# Reading a Minibinder's Interface, Edit by Edit

The surface we are looking at is rich in acidic side chains, many of them on loops, with aromatic and polar residues on the neighbouring helices and strands. It belongs to a DUF4303 domain-containing protein from Chitinophagaceae, and a 78-residue minibinder lies across it.

Here is the target, possibly one domain of the full protein: MESVAILSAAIETATRKAFAELADRCGGEQLYAFALYSDEDAITLCPSANTLEHLEAGGDKDDWAYYQFEPAEWKYEMEGAEKEFNQISAQLRHAAQKTVGTEKRSRQLRELAVSVLAKLKEEGFFNSLAKREVFLTWSVSDSDMDPEIIEPIIRLLNGPFYAQQYIDWMKTWD

And here is the starting binder: MSIEEFLEKKFRNFLEKVAELLEEIIEVIEEAEATGISLRDDDDDDDYDLQYRFRYLMSKLKIQIKHFKRILKKNLKR

Here is the predicted structure of the unmutated complex.
């Protein structure tokens, strides 16, 4: 209860700082994507971001959507507000020691991260700093690729341009 | 390009990425052994950067495997 509110505020503070640092650091490149990224055990939280220039340079035309939307392929992995995200991850590890299973903690972390991204999207925070629409997502290595979980998140966090492209990509997974 | 040539190209790219990740993972394991740091999810704040790097690399490996499996499934229809 109290720790949930503290964690939510910490995630928001770290996210604001990270994206602002990346918007400055990207040197005029078009920052089109940002994600909060975790692991299967929900003991880490980190930012990831990409630019159109990185996508164009490294993207395989045959797999464009993968490079466009997969945070593990992005230019700024684990960059931005590193101290703040390290502190959050330490809190997550501490909480994990007090719980036998990971499912509830993973769901809670996902919900908190998504709510922060949605709040900042509604404020226009990402778009104002990047001077364009920014694709927003939550990501975990293997466990959150269930379309029934991911599709509502993508539709919540994005306008129709990116949401439809992502959903079209999900349809190719089968 | 033929489907066989396409899949061979994709498989080679996959193997190259996996090899690079495995080299990095091995380096992390060797550093953990040399410094006595545990790579488990134990409470050890002094070890955070190495544990975080390990989990990050494992996550990337899983993503590469998932991506290649999707390429195979898409191109090996019945």
């Amino acid at each position: 209860m109290e720790s949930v509110a503290i964690l939510s505020a910490a995630i928001e503070t770290a996210t604001r700082k990270a994206f602002a640092e990346l918007a400055d650091r990207c040197g005029g490149e078009q920052l089109y994507a940002f994600a909060l990224y975790s692991d299967e055990d929900a003991i880490t939280l980190c930012p990831s971001a990409n630019t159109l220039e990185h996508l164009e340079a490294g993207g395989d035309k045959d797999d464009w959507a993968y490079y466009q939307f997969e945070p593990a392929e992005w230019k700024y992995e684990m960059e931005g507000a590193e101290k703040e995200f390290n502190q959050i991850s330490a809190q997550l590890r501490h909480a994990a020691q007090k719980t036998v299973g990971t499912e509830k903690r993973s769901r809670q972390l996902r919900e908190l991260a998504v709510s922060v991204l949605a709040k900042l999207k509604e404020e226009g925070f990402f778009n104002s700093l990047a001077k364009r629409e920014v694709f927003l997502t939550w990501s975990v290595s293997d466990s959150d690729m269930d379309p029934e979980i991911i599709e509502p998140i993508i539709r919540l966090l994005n306008g129709p341009f990116y949401a439809q492209q992502y959903i079209d990509w999900m349809k190719t997974w089968d | 390009m033929s489907i066989e040539e396409f899949l061979e190209k994709k498989f080679r790219n996959f193997l190259e990425k996996v090899a690079e990740l495995l080299e990095e993972i091995i380096e992390v394991i060797e550093e953990a052994e040399a410094t006595g740091i545990s790579l488990r999810d134990d409470d050890d704040d002094d070890d955070y950067d190495l544990q975080y790097r390990f989990r990050y690399l494992m996550s990337k490996l899983k993503i590469q495997i998932k991506h290649f499996k999707r390429i195979l499934k898409k191109n090996l229809k019945r």

Nothing here is assayed: every structure and every effect on binding is a model's prediction. We compare each mutant with the baseline, the best design up to that point.

## 1. Binder positions 59 and 70

We begin with valine in place of Ser59 and tyrosine in place of Arg70. The predicted binding call is a large loss. In the baseline's second helix, Ser59 grazes the target's Tyr37 and Ser141, and Arg70 rests against its Trp173. The mutant cannot be placed reliably, so we cannot read new contacts or blame either edit.

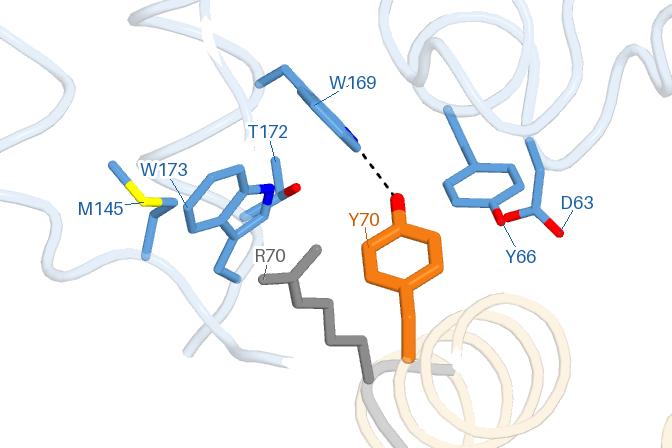
Tyrosine (orange) in place of the binder's Arg70 (gray), with target residues in blue, including Tyr66, Trp169 and Trp173. These views use one predicted model apiece and draw its polar contacts as dashes; the text counts only contacts that most of the models share.

## 2. Binder positions 43, 52 and 67

Under tyrosine in place of Asp43, asparagine in place of Tyr52 and phenylalanine in place of His67, predicted binding is better. In the loop, Tyr43 packs against the target's Gln97, which aspartate only brushed. Asn52 trades packing on the target's Thr44, Cys46 and Met78 for hydrogen bonds to Asn86 and Arg93. Phe67 keeps histidine's partners, Asp63 and Tyr66. The credit is shared, and all three edits enter the baseline.

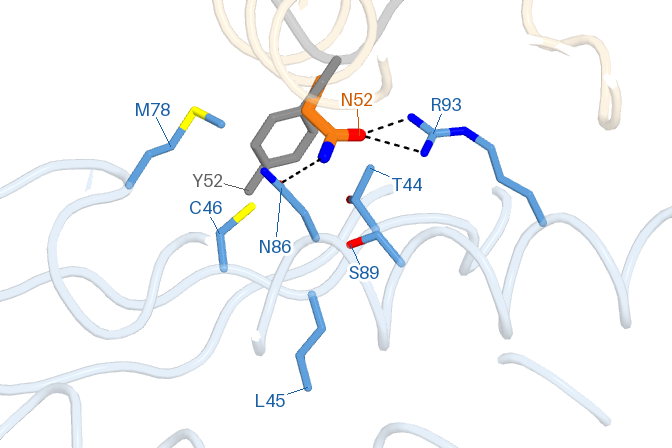
Asparagine in place of the binder's Tyr52, with the target's Thr44, Met78, Asn86 and Arg93.

## 3. Binder positions 6 and 62

Next we score glutamate in place of Phe6 with arginine in place of Lys62, and the computed verdict is strongly detrimental. Phe6, in the first helix, lies against the target's Asp62; glutamate puts like charges together there. Arg62 loses lysine's salt bridge to the target's Asp142. Either change could be costly.

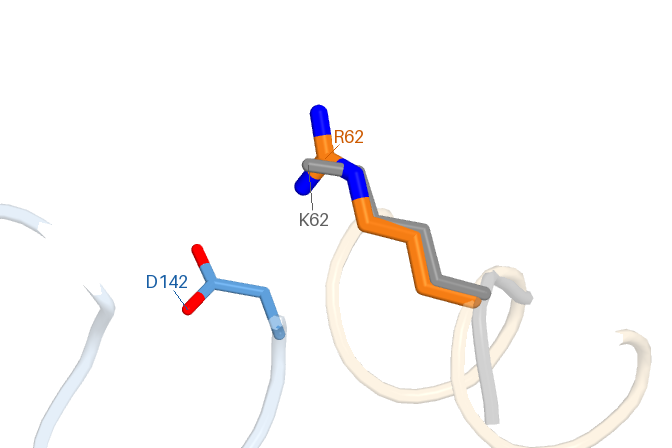
Arginine in place of the binder's Lys62, beside the target's Asp142.

## 4. Binder position 42

For proline in place of Asp42, the predicted call is a loss. This loop residue goes from skimming the target's Gln97 to packing on its Ile43. Meanwhile, the binder's Arg55 and Ser59 lose their packing on the target's Asp39 and Asp142, respectively. Proline restricts the backbone, so perhaps it shifts the fit further along.

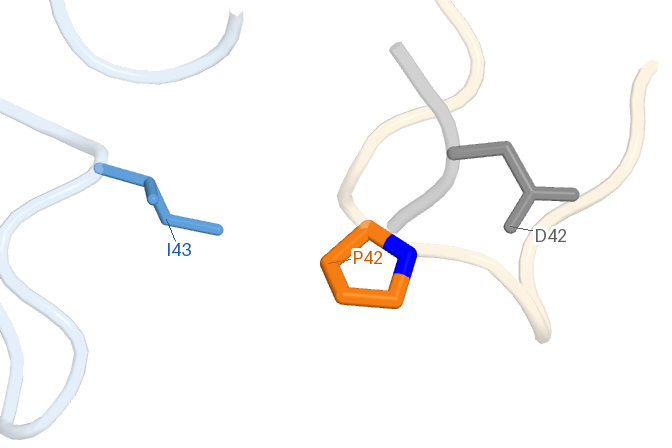
Proline in place of the binder's Asp42, near the target's Ile43, with the old binder superimposed on the new pose.

## 5. Binder position 55

With lysine in place of Arg55, modelled binding is essentially unaffected. Both side chains reach from the second helix to form salt bridges with the target's Asp39 and Asp41, and other contacts come and go. Positive charge seems to be what counts. We keep the baseline's arginine.

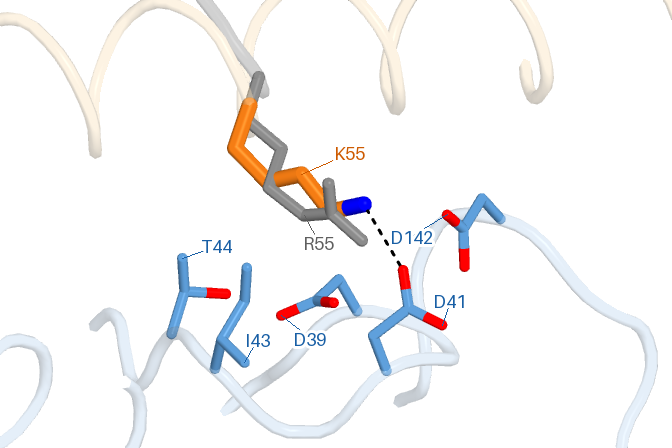
Lysine in place of the binder's Arg55, with the target's Asp39, Asp41, Ile43 and Thr44.

## 6. Binder positions 48 and 74

Now take isoleucine in place of Tyr48 and arginine in place of Lys74. The computed verdict is beneficial. Tyr48 packs on the target's Ala90 and Arg93, and the compact, branched isoleucine reaches Asn86 and Ser89 as well. Lys74 has no lasting partner, whereas arginine forms a salt bridge with the target's Asp63, which the binder's Ile71 now also touches. Either edit may help, and both join the baseline.

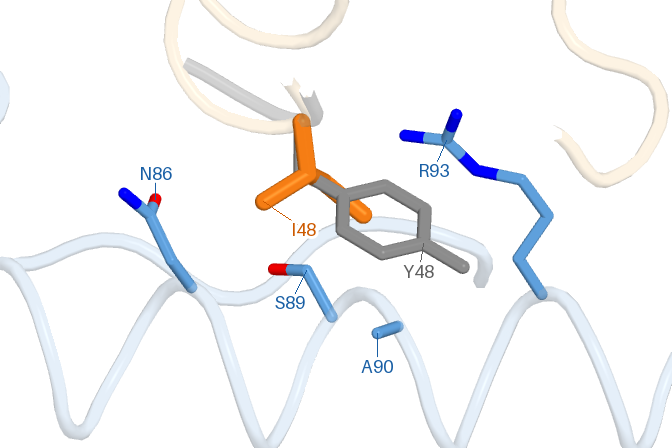
Isoleucine in place of the binder's Tyr48, with the target's Asn86, Ser89, Ala90 and Arg93.

## 7. Binder positions 42, 53 and 64

This mutant has glycine in place of Asp42, glutamate in place of Arg53 and isoleucine in place of Gln64. The predicted call is a heavy loss. In the baseline, Asp42 has no steady partner, Arg53 grazes the target's Met78, and Gln64 hydrogen-bonds to its Tyr66 and Glu73. Isoleucine cannot make those bonds, but with no dependable pose, all three edits remain suspects.

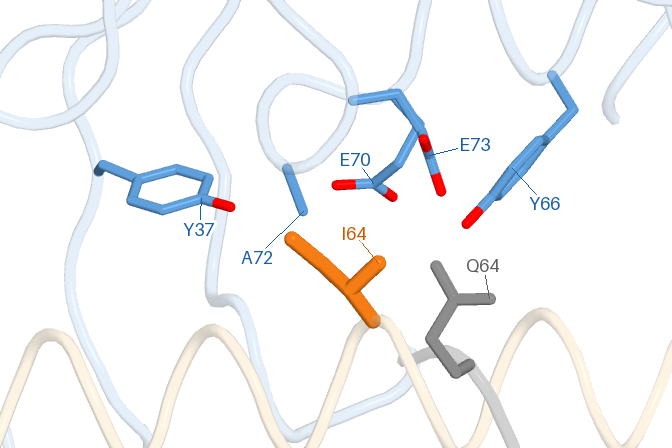
Isoleucine in place of the binder's Gln64, overlaid on the baseline pose with the target's Tyr66, Glu70 and Glu73.

## 8. Binder position 53

Under leucine in place of Arg53 alone, predicted binding is far worse, and no trustworthy pose emerges. Arginine's faint contact with the target's Met78 does not explain this. Both replacements tried here remove a positive charge, which might matter near an acidic target or within the binder itself.

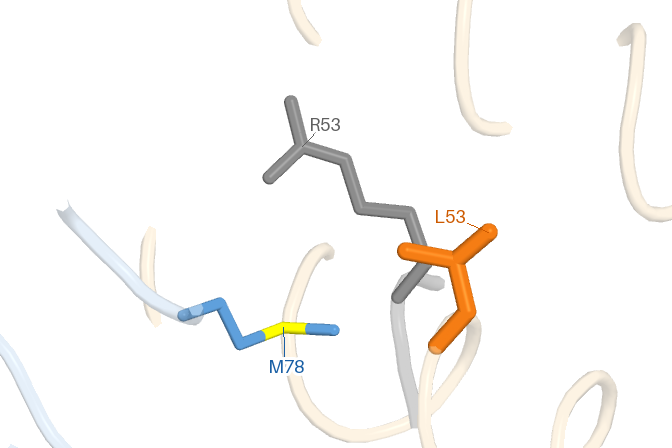
Leucine in place of the binder's Arg53, near the target's Met78.

## 9. Binder position 64

We score leucine in place of Gln64, and the computed verdict is severely detrimental, with the pose again uncertain. Like isoleucine, leucine has no side-chain group that can hydrogen-bond to the target's Tyr66 and Glu73. This edit stands alone, so we can more safely infer that glutamine's polar tip matters.

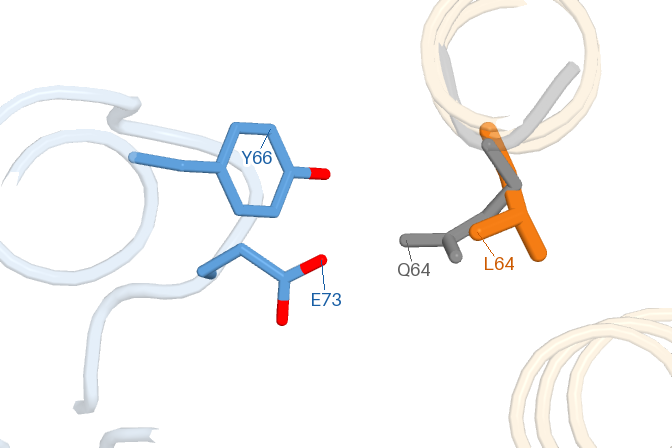
Leucine in place of the binder's Gln64, overlaid on the baseline pose with the target's Tyr66 and Glu73.

## 10. Binder position 9

For arginine in place of Lys9, the predicted call is no real change. Lysine has no steady target contact, while arginine reaches from the first helix to the target's Asp60 and Asp62. Exposed salt bridges compete with water, which may be why these add little. The baseline keeps lysine.

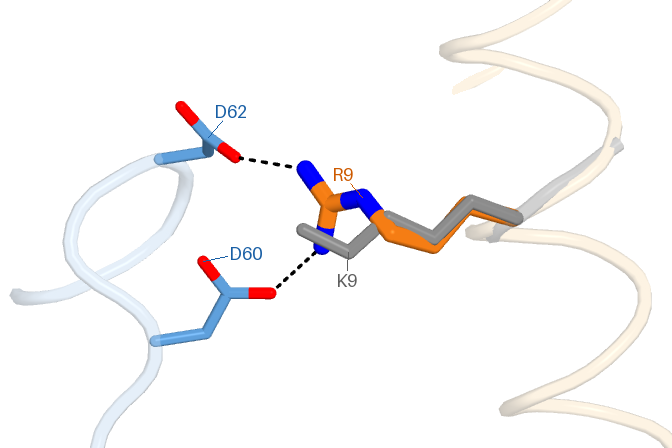
Arginine in place of the binder's Lys9, with the target's Asp60 and Asp62.

## 11. Binder positions 43 and 48

With phenylalanine in place of Tyr43 and proline in place of Ile48, modelled binding is worse. Either ring at 43 touches the target only lightly here. Pro48 keeps the target's Asn86 but gives up Ser89, Ala90 and Arg93, and proline can also strain a helix. That makes it the likelier cause, though we have not isolated it.

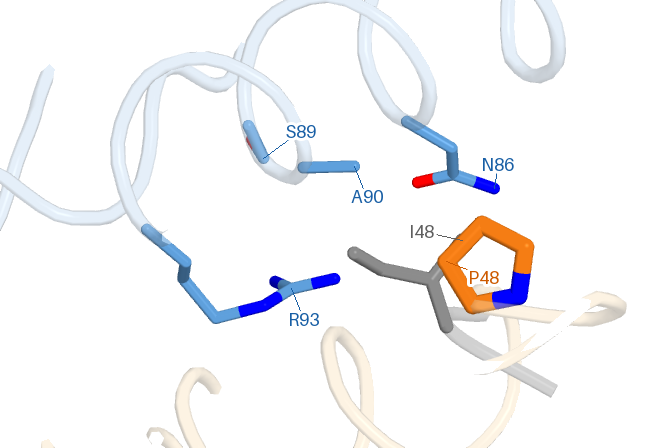
Proline in place of the binder's Ile48, with the target's Asn86, Ser89, Ala90 and Arg93.

## 12. Binder positions 6, 70 and 73

Here we have methionine in place of Phe6, glutamine in place of Arg70 and isoleucine in place of Lys73. The computed verdict is detrimental. Met6 only skims the target's Asp62, where phenylalanine packs. Gln70 exchanges packing on the target's Trp173 for a hydrogen bond to the Asp174 backbone, and Ile73 leans on Asp174, which lysine grazed. The new contacts perhaps fail to repay the lost packing and positive charge.

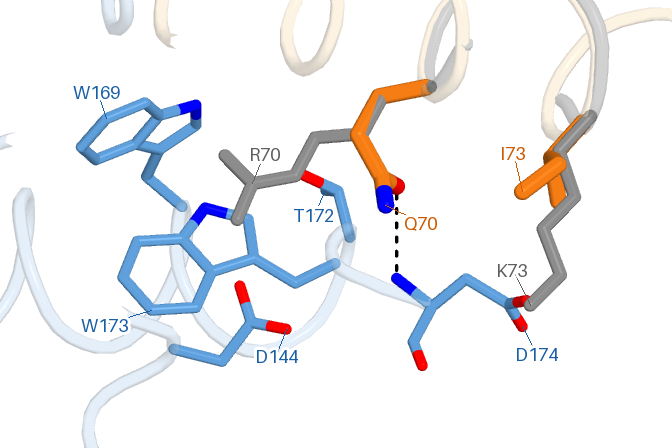
Glutamine and isoleucine in place of the binder's Arg70 and Lys73, with the target's Asp144, Trp173 and Asp174.

## 13. Binder position 66

For glutamate in place of Lys66, the predicted call is a loss. Lysine, on the second helix, forms a salt bridge with the target's Asp144, and glutamate puts a negative charge beside that same aspartate. Attraction turning into repulsion is the natural reading.

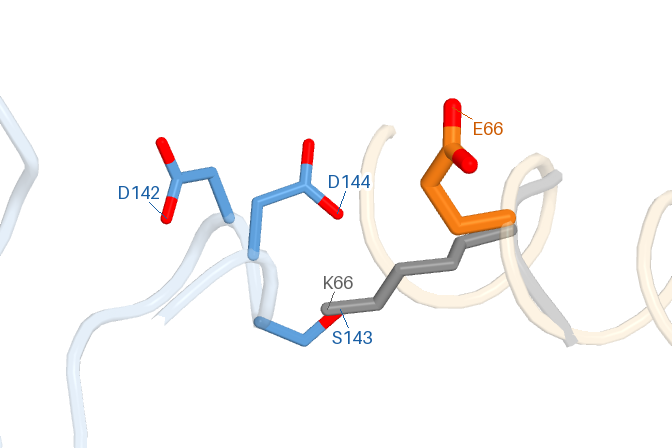
Glutamate in place of the binder's Lys66, with the target's Asp142, Ser143 and Asp144.

## 14. Binder position 71

Under threonine in place of Ile71, predicted binding is worse. Isoleucine rests on the target's Asp63; the smaller, more polar threonine finds no steady partner, and the binder sits differently. Nonpolar bulk may help seat this end of the helix.

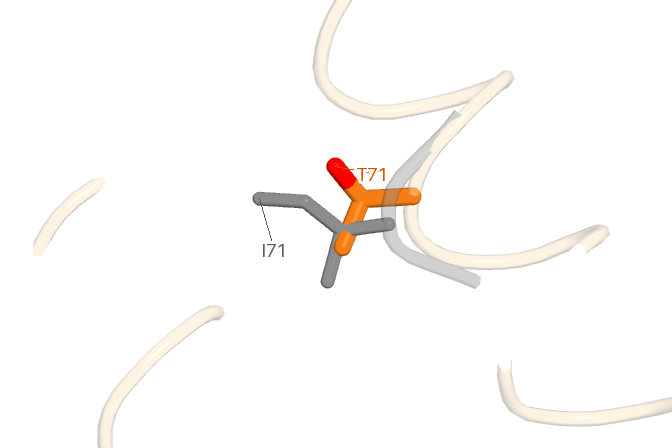
Threonine in place of the binder's Ile71, with the old binder superimposed on the new pose.

## 15. Binder position 42

We score proline in place of Asp42 again, now alongside Ile48 and Arg74. The computed verdict is beneficial. Aspartate has no steady contact, while Pro42 accepts a backbone hydrogen bond from the target's Arg93, and the binder's Tyr43 gains packing on the target's Ile43 and Arg93. Proline may hold the loop in a useful shape, and it enters the baseline. The same edit lost in mutant 4, so context appears to matter.

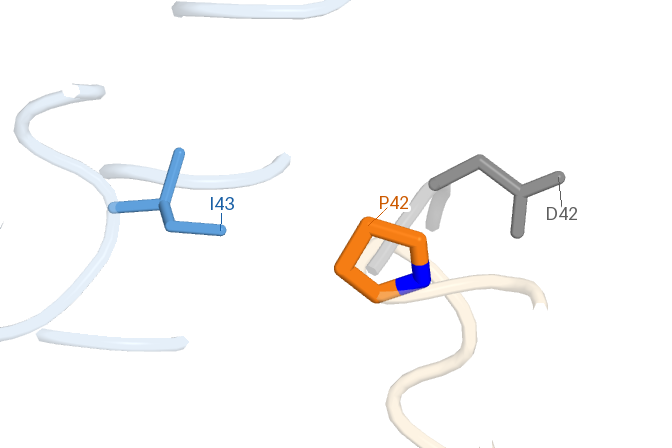
Proline in place of the binder's Asp42, near the target's Ile43, with the old binder superimposed on the new pose.

## 16. Binder positions 43, 48 and 67

Take aspartate in place of Tyr43, valine in place of Ile48 and histidine in place of Phe67. The predicted call is a large loss. Asp43 abandons tyrosine's packing on the target's Ile43, Arg93, Ala96 and Gln97. The shorter Val48 keeps Asn86 but loses Ala90 and Arg93, and His67 loses the target's Tyr67. Packing thins at every edited site, so we cannot apportion the damage.

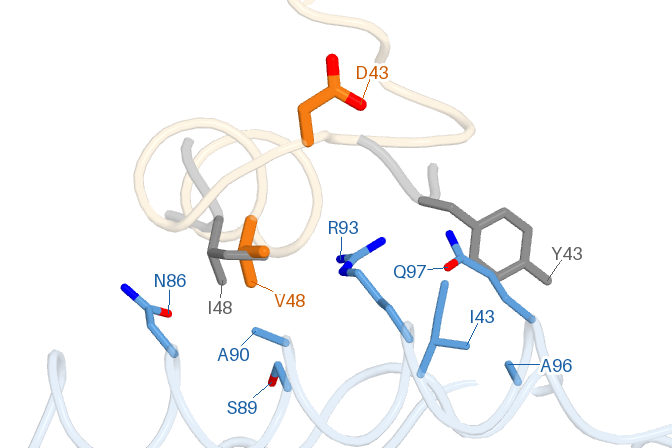
Valine and aspartate in place of the binder's Ile48 and Tyr43, with the target's Ile43, Asn86, Ala90, Arg93 and Gln97.

## What this target wants

The best design is mutant 15, carrying Pro42, Tyr43, Ile48, Asn52, Phe67 and Arg74. It is predicted to bind far better than the start, with a confidently modelled interface.

Its sequence is: MSIEEFLEKKFRNFLEKVAELLEEIIEVIEEAEATGISLRDPYDDDDIDLQNRFRYLMSKLKIQIKFFKRILKRNLKR

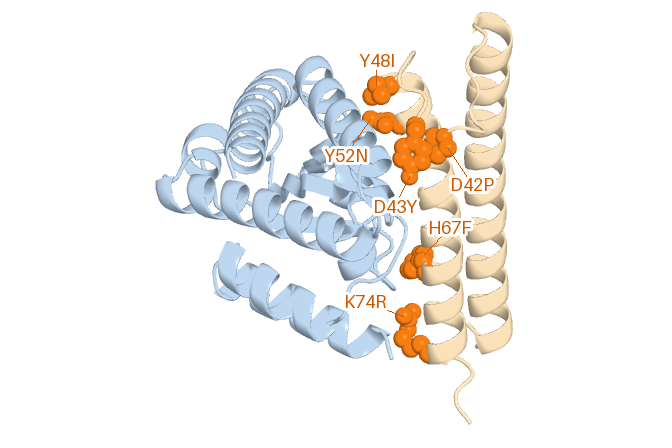
The final complex, with the target pale blue, the binder pale orange and the side chains that differ from the start as orange spheres.

The predictions favor a second helix that offers positive charge to the target's acidic residues: arginine or lysine at binder position 55 for Asp39 and Asp41, Lys66 for Asp144, and Arg74 for Asp63. They also favor keeping Arg53, for reasons the contacts leave open.

Between the charges, they favor hydrogen bonding, from the binder's Gln64 to the target's Tyr66 and Glu73, and from Asn52 to the region around Arg93. Packing comes from the binder's aromatic Tyr43 and aliphatic Ile48 near the target's Arg93, and from Phe67 and Ile71 near its Asp63. Pro42 is favored only in the later background. The choices at 43, 48, 52, 67 and 74 are supported only in combination with other edits.

The predictions argue against acidic side chains facing the target's aspartates, nonpolar replacements for Gln64, and shrinking the residues that pack. They also caution us that a new salt bridge, as at binder position 9, need not improve a design.